The binder covered a loop-rich surface of the hydrolase MutT1 from Actinomycetota, where tyrosines and histidines lay among acidic and basic side chains. The binder itself was an 88-residue minibinder with three helices. All structures and binding effects described here were computed rather than measured.

Target sequence: MVLPKKTVEAAGGVVLRDREGGGVEVLLVHRPRYDDWSLPKGKLERGESFEDAAVREVLEETGLRCRLRDELEEVRYEDHKGRPKIVRYWLMDVAEDHGFEPNDEVDELRWLELHAAAALLTYEHDKELVAQTAAGGPAA

Starting binder sequence: MEESFAGYGEAFRRHYRRLERVAAAARRVAERTGNEEARRLAEQIVRDYEDGGDPEITAEAMRRSWRYSLRLLRRTRAILREDRAARR

Predicted complex (target, then binder):
Amino acid sequence: MVLPKKTVEAAGGVVLRDREGGGVEVLLVHRPRYDDWSLPKGKLERGESFEDAAVREVLEETGLRCRLRDELEEVRYEDHKGRPKIVRYWLMDVAEDHGFEPNDEVDELRWLELHAAAALLTYEHDKELVAQTAAGGPAA
Amino acid sequence: MEESFAGYGEAFRRHYRRLERVAAAARRVAERTGNEEARRLAEQIVRDYEDGGDPEITAEAMRRSWRYSLRLLRRTRAILREDRAARR
């Protein structure tokens, strides 16, 4: 009997802050393993909601405790072991900054305005999430 | 269900199976030496293997990931050699 593979669940955030002089910046993380730039995200722990995981993972990776805003379009794909994977993302505002400590998963943070962020992001689905933010954001 | 998970081809899956073997090798060195740095390095390789890459990962990103893991394993093996030399 072949059982279906369990879905891997992850959550992350598009973390925003206001710029001096107007406009909005988004937070990107650098991962040394891939030498890439991406949005902070991680797997749910057992029994954890997606919302709680999103806040926890951003705090762990960046040192920022955030408040959730609107949920963005979820991302679905197959992981490297052939398991279905779902990643849910939220817009987030910074509530507290506990300080960033580089670690083996994330070694650099960068705050960028939305167009620059989209240009630096490595993966198209991350660029689409940021574009989604620009289209629906307070720029009106 | 006929929908495919073919976004990760056989070459990609083969790459991650190789990475699993590297993780096992690193774990064995950590166990033999009892060294905390070796243990941390082995755990790092295992965690990276278990988490995998993004769906748009490229052949170049796979090569970077592979080289990164080999660098960690080489450091782990150096710790083993240092440990053996110190016991002489």
């Amino acid at each position: 009997m072949v059982l279906p593979k369990k879905t891997v669940e992850a959550a992350g955030g598009v973390v925003l802050r206001d710029r001096e002089g107007g406009g909005v910046e988004v937070l990107l993380v650098h991962r040394p393993r891939y030498d890439d730039w991406s949005l902070p995200k991680g797997k749910l722990e057992r029994g954890e909601s997606f919302e709680d995981a999103a806040v926890r993972e951003v705090l762990e990776e960046t040192g920022l405790r955030c408040r959730l805003r609107d949920e963005l379009e979820e991302v679905r794909y197959e992981d490297h072991k052939g398991r279905p994977k779902i990643v849910r993302y939220w817009l987030m505002d910074v509530a507290e900054d506990h300080g960033f400590e580089p670690n083996d998963e994330v070694d650099e943070l960068r705050w960028l305005e939305l167009h620059a962020a989209a240009a630096l992001l490595t993966y198209e689905h991350d660029k689409e999430l940021v574009a989604q933010t620009a289209a629906g954001g307070p720029a009106a | 269900m006929e929908e495919s998970f073919a976004g990760y081809g056989e070459a990609f899956r083969r790459h991650y199976r190789r990475l699993e073997r590297v993780a096992a090798a690193a774990r064995r060195v950590a166990e033999r030496t009892g060294n905390e740095e070796a243990r941390r390095l082995a755990e790092q390789i295992v965690r990276d293997y278990e988490d995998g890459g993004d769906p748009e990962i490229t052949a170049e990103a796979m090569r970077r990931s592979w080289r990164y893991s080999l660098r960690l394993l080489r450091r782990t093996r150096a710790i083993l050699r240092e440990d053996r030399a110190a016991r002489r």

At the start, the binder's helix 1 rested on target H80, while helix 2 formed salt bridges with target R33, K43, K81, D104 and E105. The following loop lay across target Y34, Y77, Y123 and H125, and helix 3 ran along target P32, R33 and Y34. Each design was made from the running best, and its mutations were carried forward only if the prediction improved.

## Design 1: D51R and S65P

The variant with D51R in helix 2 and S65P in helix 3 was predicted to perform worse than the running best. Binder D51 had formed a salt bridge with target K43, and binder S65 a hydrogen bond with target R33. The variant could not be placed reliably. Charge reversal or a proline-distorted helix could each have been responsible.

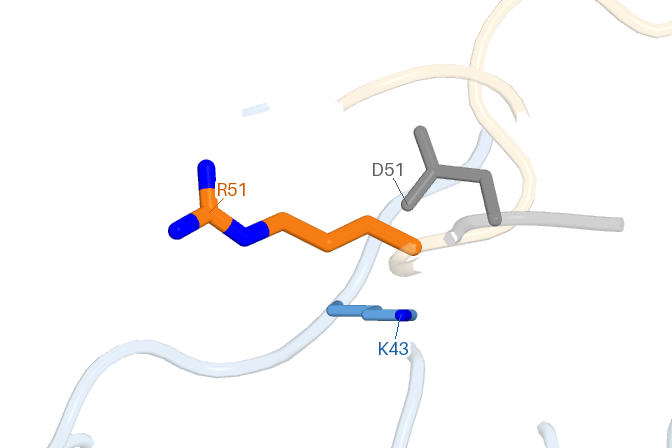
D51R overlaid on the earlier pose, with the old side chain in gray, the new one in orange and target K43 in blue. Dashes in these pictures mark polar contacts in a single prediction; the text counts only contacts that most of the models share.

## Design 2: D54F

Relative to the running best, the loop mutation D54F weakened the modelled interaction. The aspartate had paired with target R31 and K41. No dependable binding arrangement emerged for phenylalanine, whose bulky, uncharged ring probably suited that basic patch poorly.

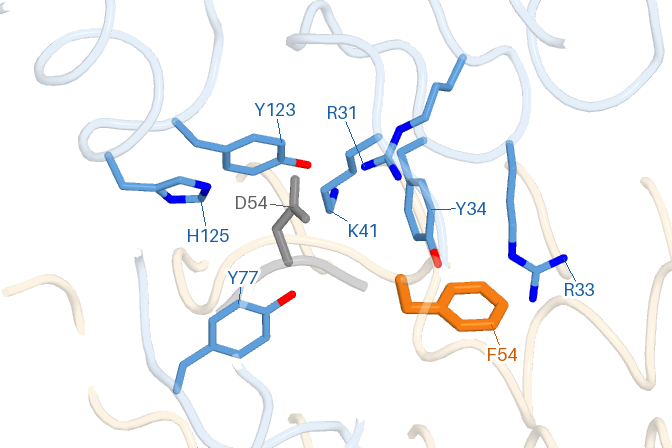
D54F overlaid on the earlier pose, among target residues including R31, K41, Y123 and H125.

## Design 3: S4N and I57M

The variant with loop mutations S4N and I57M was expected to bind more tightly than the running best. Binder position 4 made no lasting contact before or after. Position 57 traded packing against target Y34 for target H80, and binder E50 lost its salt bridge to target K81. Methionine's flexible reach may have helped, but neither mutation was tested alone. Both were carried forward.

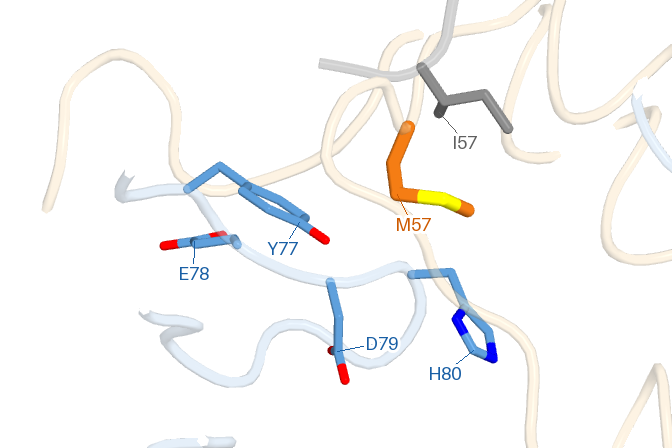
I57M near target Y77, E78, D79 and H80, with the old binder overlaid on the new pose.

## Design 4: P55I

In predicted binding, P55I made the binder far inferior to the running best. This loop proline had nestled against target Y77 and H125, whereas the variant's placement was uncertain. Proline both restrains the backbone and fits well against aromatic rings, and isoleucine presumably could not replace that combination.

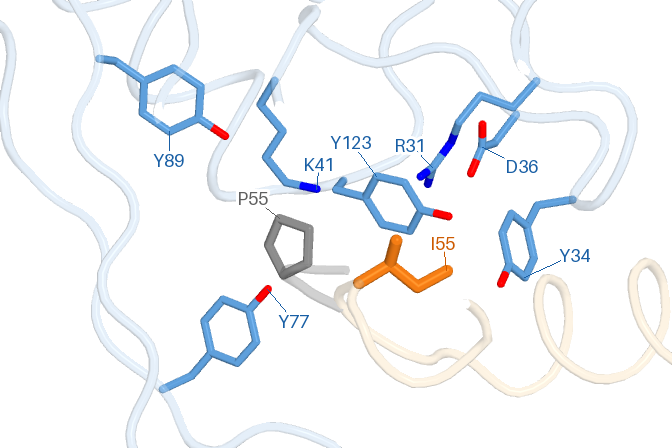
P55I among target residues including Y34, Y77, Y89 and Y123.

## Design 5: Y49H

With Y49H in helix 2, the computed association was disfavored relative to the running best. The tyrosine had only grazed target H80, while histidine made a backbone hydrogen bond to target K81. The binder shifted, gaining hydrogen bonds to target Y34 and H80, but its Y16 left target H80. These mixed changes offered no clear explanation.

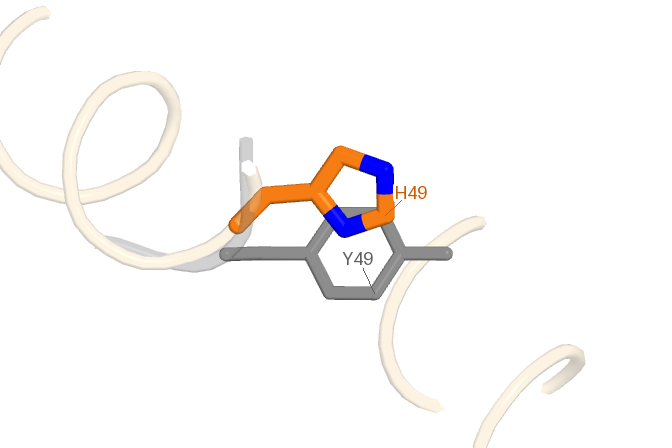
Y49H, with no target residue near enough to be drawn.

## Design 6: A61Q

Judged against the running best, the A61Q variant's predicted hold was firmer. In helix 3, alanine had scarcely reached target Y34. Glutamine hydrogen-bonded to that residue's backbone and to target Y123, suggesting that a longer polar side chain bridged an unused gap. As the binder shifted, its D54 exchanged a salt bridge with target R31 for a hydrogen bond with target H125, and its E50 rejoined target K81. A61Q was kept.

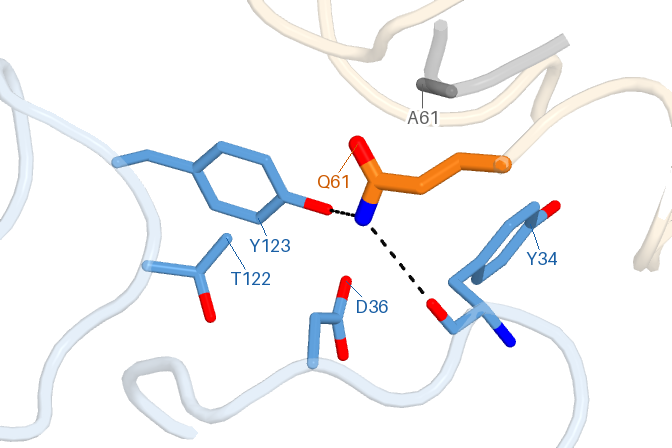
A61Q beside target Y34, D36, T122 and Y123.

## Design 7: G52K

Against the target, the G52K variant was predicted to perform on par with the running best. The loop glycine had brushed target H80, and lysine packed against it. Binder Y16 gained a hydrogen bond to that histidine, but binder Y49 lost its contacts with target H80 and K81, perhaps offsetting the gains.

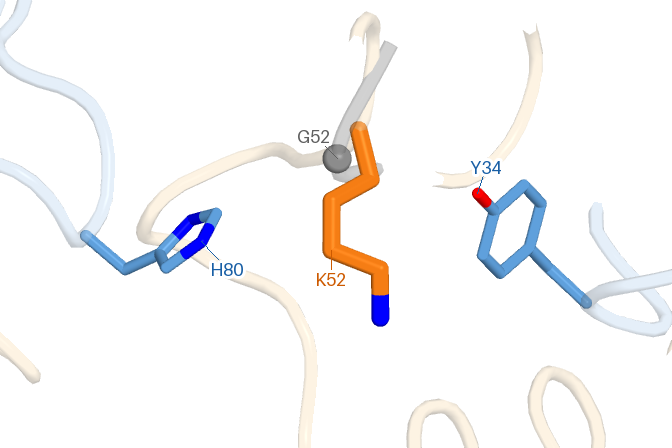
G52K beside target Y34 and H80.

## Design 8: E50P

E50P made the computed interaction weaker than that of the running best. A salt bridge to target K81 and a backbone hydrogen bond to target K43 gave way to a backbone hydrogen bond to target R83. Proline lacks an amide hydrogen and may have strained helix 2, whose neighboring contacts also rearranged.

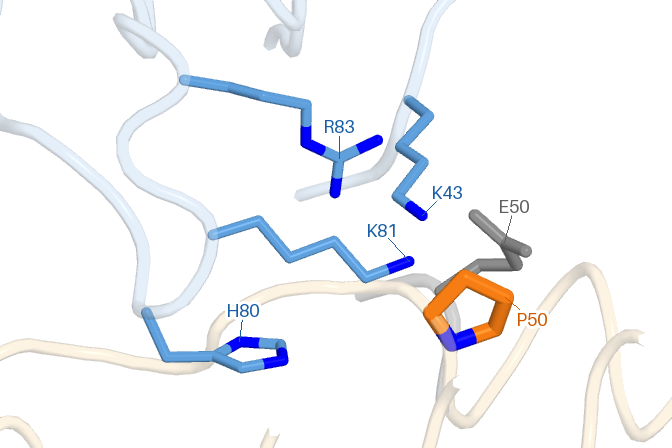
E50P near target K43, H80, K81 and R83.

## Design 9: E56V and Q61V

The variant combining E56V and Q61V was expected to bind less tightly than the running best. In a shifted pose, binder V56 and V61 packed against target Y123 and Y34, respectively. However, position 56 lost hydrogen bonds to the backbone of target E124 and H125, and position 61 lost those to target Y34 and Y123. Valine's side chain cannot hydrogen-bond, and either loss may have mattered.

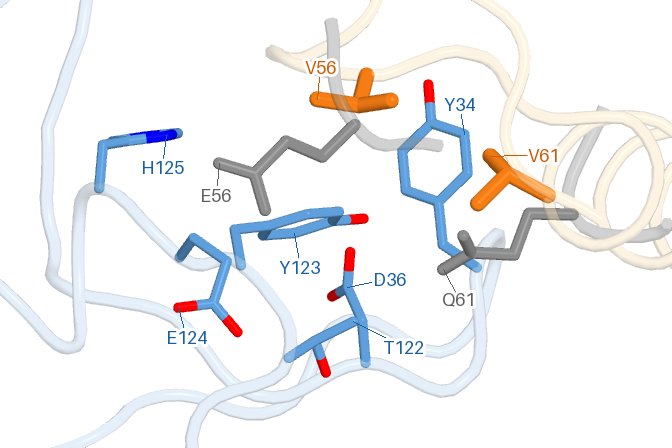
E56V and Q61V with target Y34, D36, T122, Y123, E124 and H125.

## Design 10: Y49K

In modelled binding, Y49K left the binder level with the running best. Tyrosine had packed against target K81 and made a backbone hydrogen bond to target H80, whereas lysine made one to target K81. The binder shifted and its Y16 left target H80, as with Y49H, so that loss alone was unlikely to explain the histidine result.

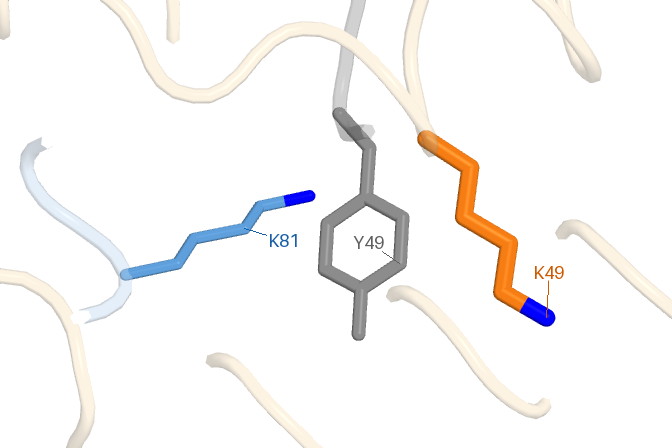
Y49K beside target K81.

## Design 11: S65W

For the binder carrying S65W, predicted association was less favorable than for the running best. Tryptophan retained backbone bonding to target R33 and packing against target Y34, but lost serine's side-chain hydrogen bond to the arginine. Binder Y16 also parted from target H80. Which change mattered was unclear.

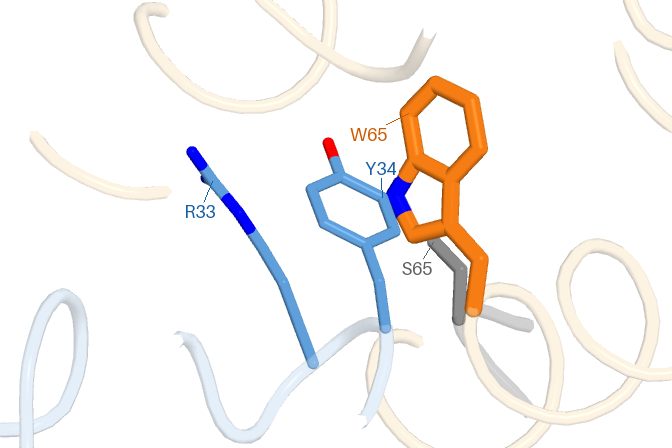
S65W beside target R33 and Y34.

## Design 12: Q44R and Q61Y

With Q44R and Q61Y, the computed hold on the target was looser than the running best's. In helix 2, binder R44 added a salt bridge to target D104. Binder Y61 lay against target Y34 but lost both of glutamine's hydrogen bonds. That loss plausibly outweighed the new charge pair, although the mutations were not separated.

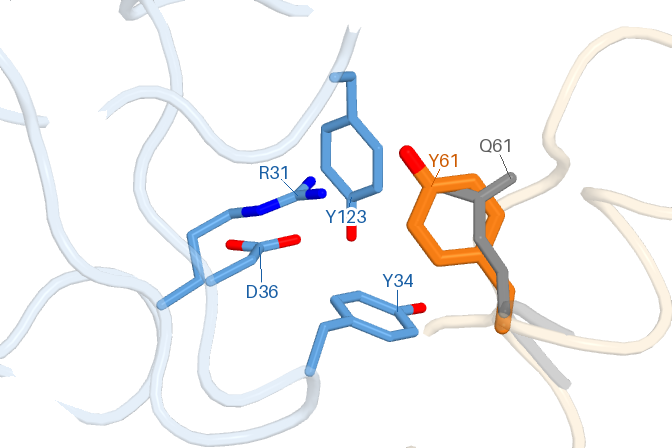
Q61Y near target R31, Y34, D36 and Y123, with the old binder overlaid on the new pose.

## Design 13: Y49Q

The Y49Q variant was predicted to perform about as well as the running best. Like lysine, glutamine replaced tyrosine's contacts with a backbone hydrogen bond to target K81. The pose shifted, and binder D51 switched its salt bridge from target K43 to R33. An aromatic ring at position 49 appeared dispensable at this stage.

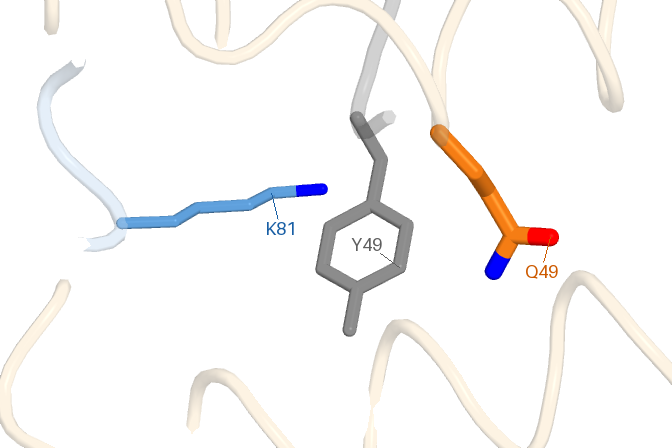
Y49Q beside target K81.

## Design 14: E50Q

Relative to the running best, E50Q made the modelled interaction neither stronger nor weaker. Glutamine gave up the salt bridge to target K81 and only skimmed target K43, H80 and R83. This suggested that the earlier E50P penalty arose from proline's geometry more than from the missing charge.

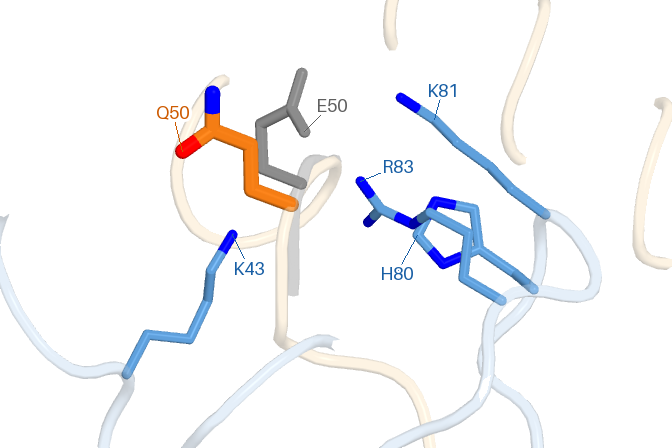
E50Q near target K43, H80, K81 and R83.

## Design 15: S65Y and S69M

The variant with S65Y and S69M in helix 3 was expected to bind about as well as the running best. Both serines had hydrogen-bonded to target R33. Binder Y65 kept only the packing against target Y34, and binder M69 found no stable partner. A new salt bridge from binder D51 to target R33 may have compensated.

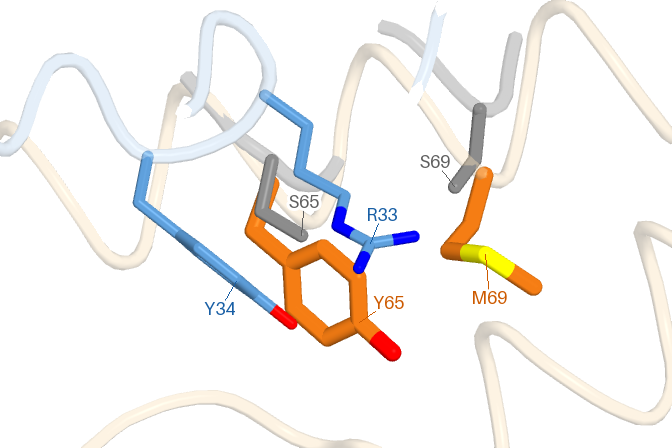
S65Y and S69M with target R33 and Y34.

## Design 16: E56Q

In predicted binding, E56Q put the binder on par with the running best. Glutamine preserved glutamate's packing against target Y123, E124 and H125, along with its hydrogen bonds to the backbone of the latter two. Shape and hydrogen bonding therefore seemed more important here than charge.

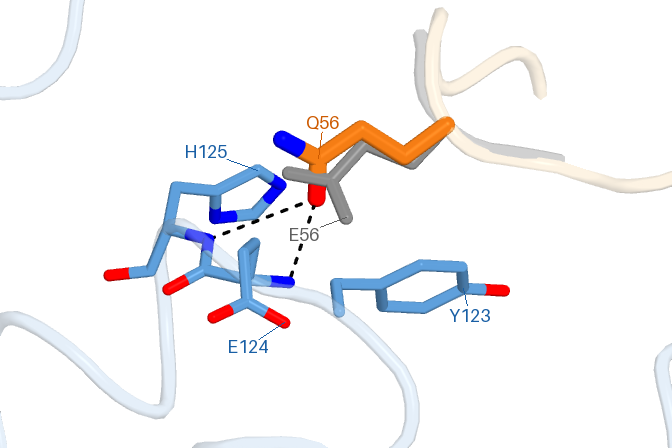
E56Q beside target Y123, E124 and H125.

## Design 17: T76V

For the binder carrying T76V, computed association was strongly favored over the running best. Neither threonine nor valine at this helix 3 position made steady contact with the target. Elsewhere, binder N4 and Y8 gained hydrogen bonds to target H80, and binder Y49 exchanged its backbone bond to target H80 for a hydrogen bond to target K81. Binder Q44 and E50 lost contacts with target D104 and K81, respectively. Valine may have altered the binder's internal packing, but the contacts did not reveal the mechanism. T76V was kept.

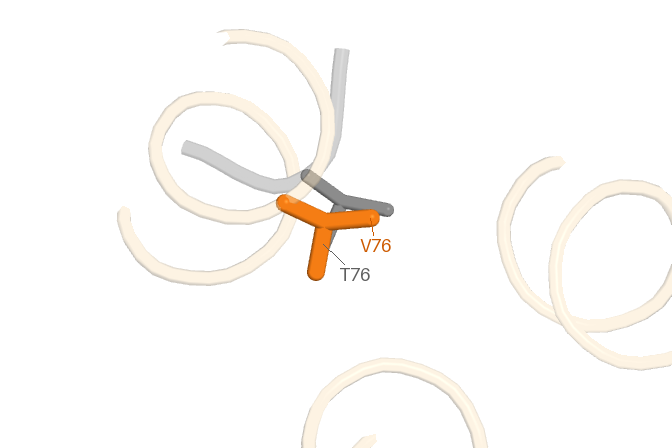
T76V, with no target residue near enough to be drawn.

## Design 18: Q61N

Judged against the running best, the Q61N variant's predicted hold was far looser. Glutamine had packed against target Y34 and hydrogen-bonded to target Y123, whereas asparagine hardly reached either. The hydrogen bonds newly gained by binder N4, Y8 and Y49 also disappeared. Because asparagine carries the same amide on a chain one carbon shorter, reach was the likely difference.

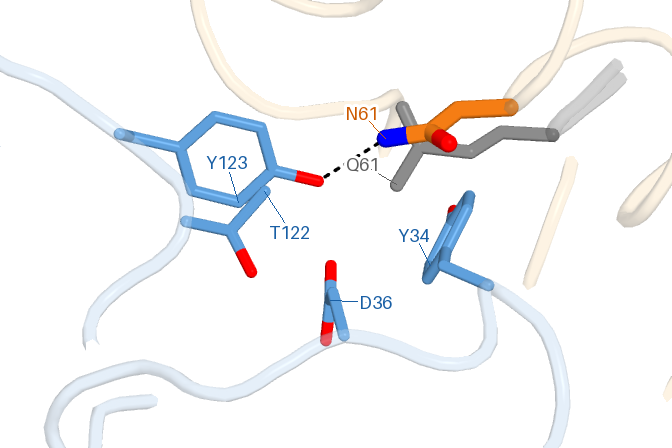
Q61N beside target Y34, D36, T122 and Y123.

## The binder and its interface

The best design overall carried S4N, I57M, A61Q and T76V. It was predicted to bind far better than the starting binder, with a confidently modelled interface.

Its sequence: MEENFAGYGEAFRRHYRRLERVAAAARRVAERTGNEEARRLAEQIVRDYEDGGDPEMTAEQMRRSWRYSLRLLRRVRAILREDRAARR

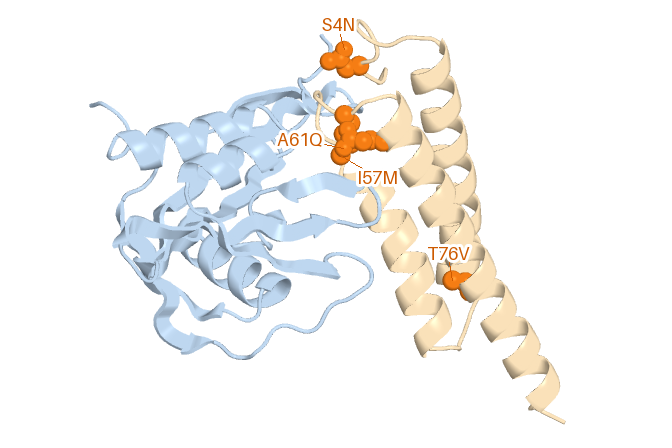
The whole final complex, with the target in pale blue, the binder in pale orange and the side chains changed by S4N, I57M, A61Q and T76V as orange spheres.

The predictions favored a binder that surrounded target H80 with its N4, Y8, F12, Y16 and M57, combining hydrogen bonds with aromatic and nonpolar packing. On the adjoining surface, they favored glutamine at binder position 61, long enough to hydrogen-bond to target Y123. The binder's loop fared best with aspartate at 54, proline at 55, and glutamate or glutamine at 56. Binder D48, S65, Y68 and S69 enclosed target R33, while away from the interface valine was preferred to threonine at 76.

Binder positions 49, 50 and 52 tolerated some polar replacements without predicted gain. The predictions argued against shortening Q61, placing hydrophobic replacements at 54 or 55, and using histidine at 49 or tryptophan at 65. They also disfavored the designs that put proline into a helix or removed the hydrogen bonds at 61.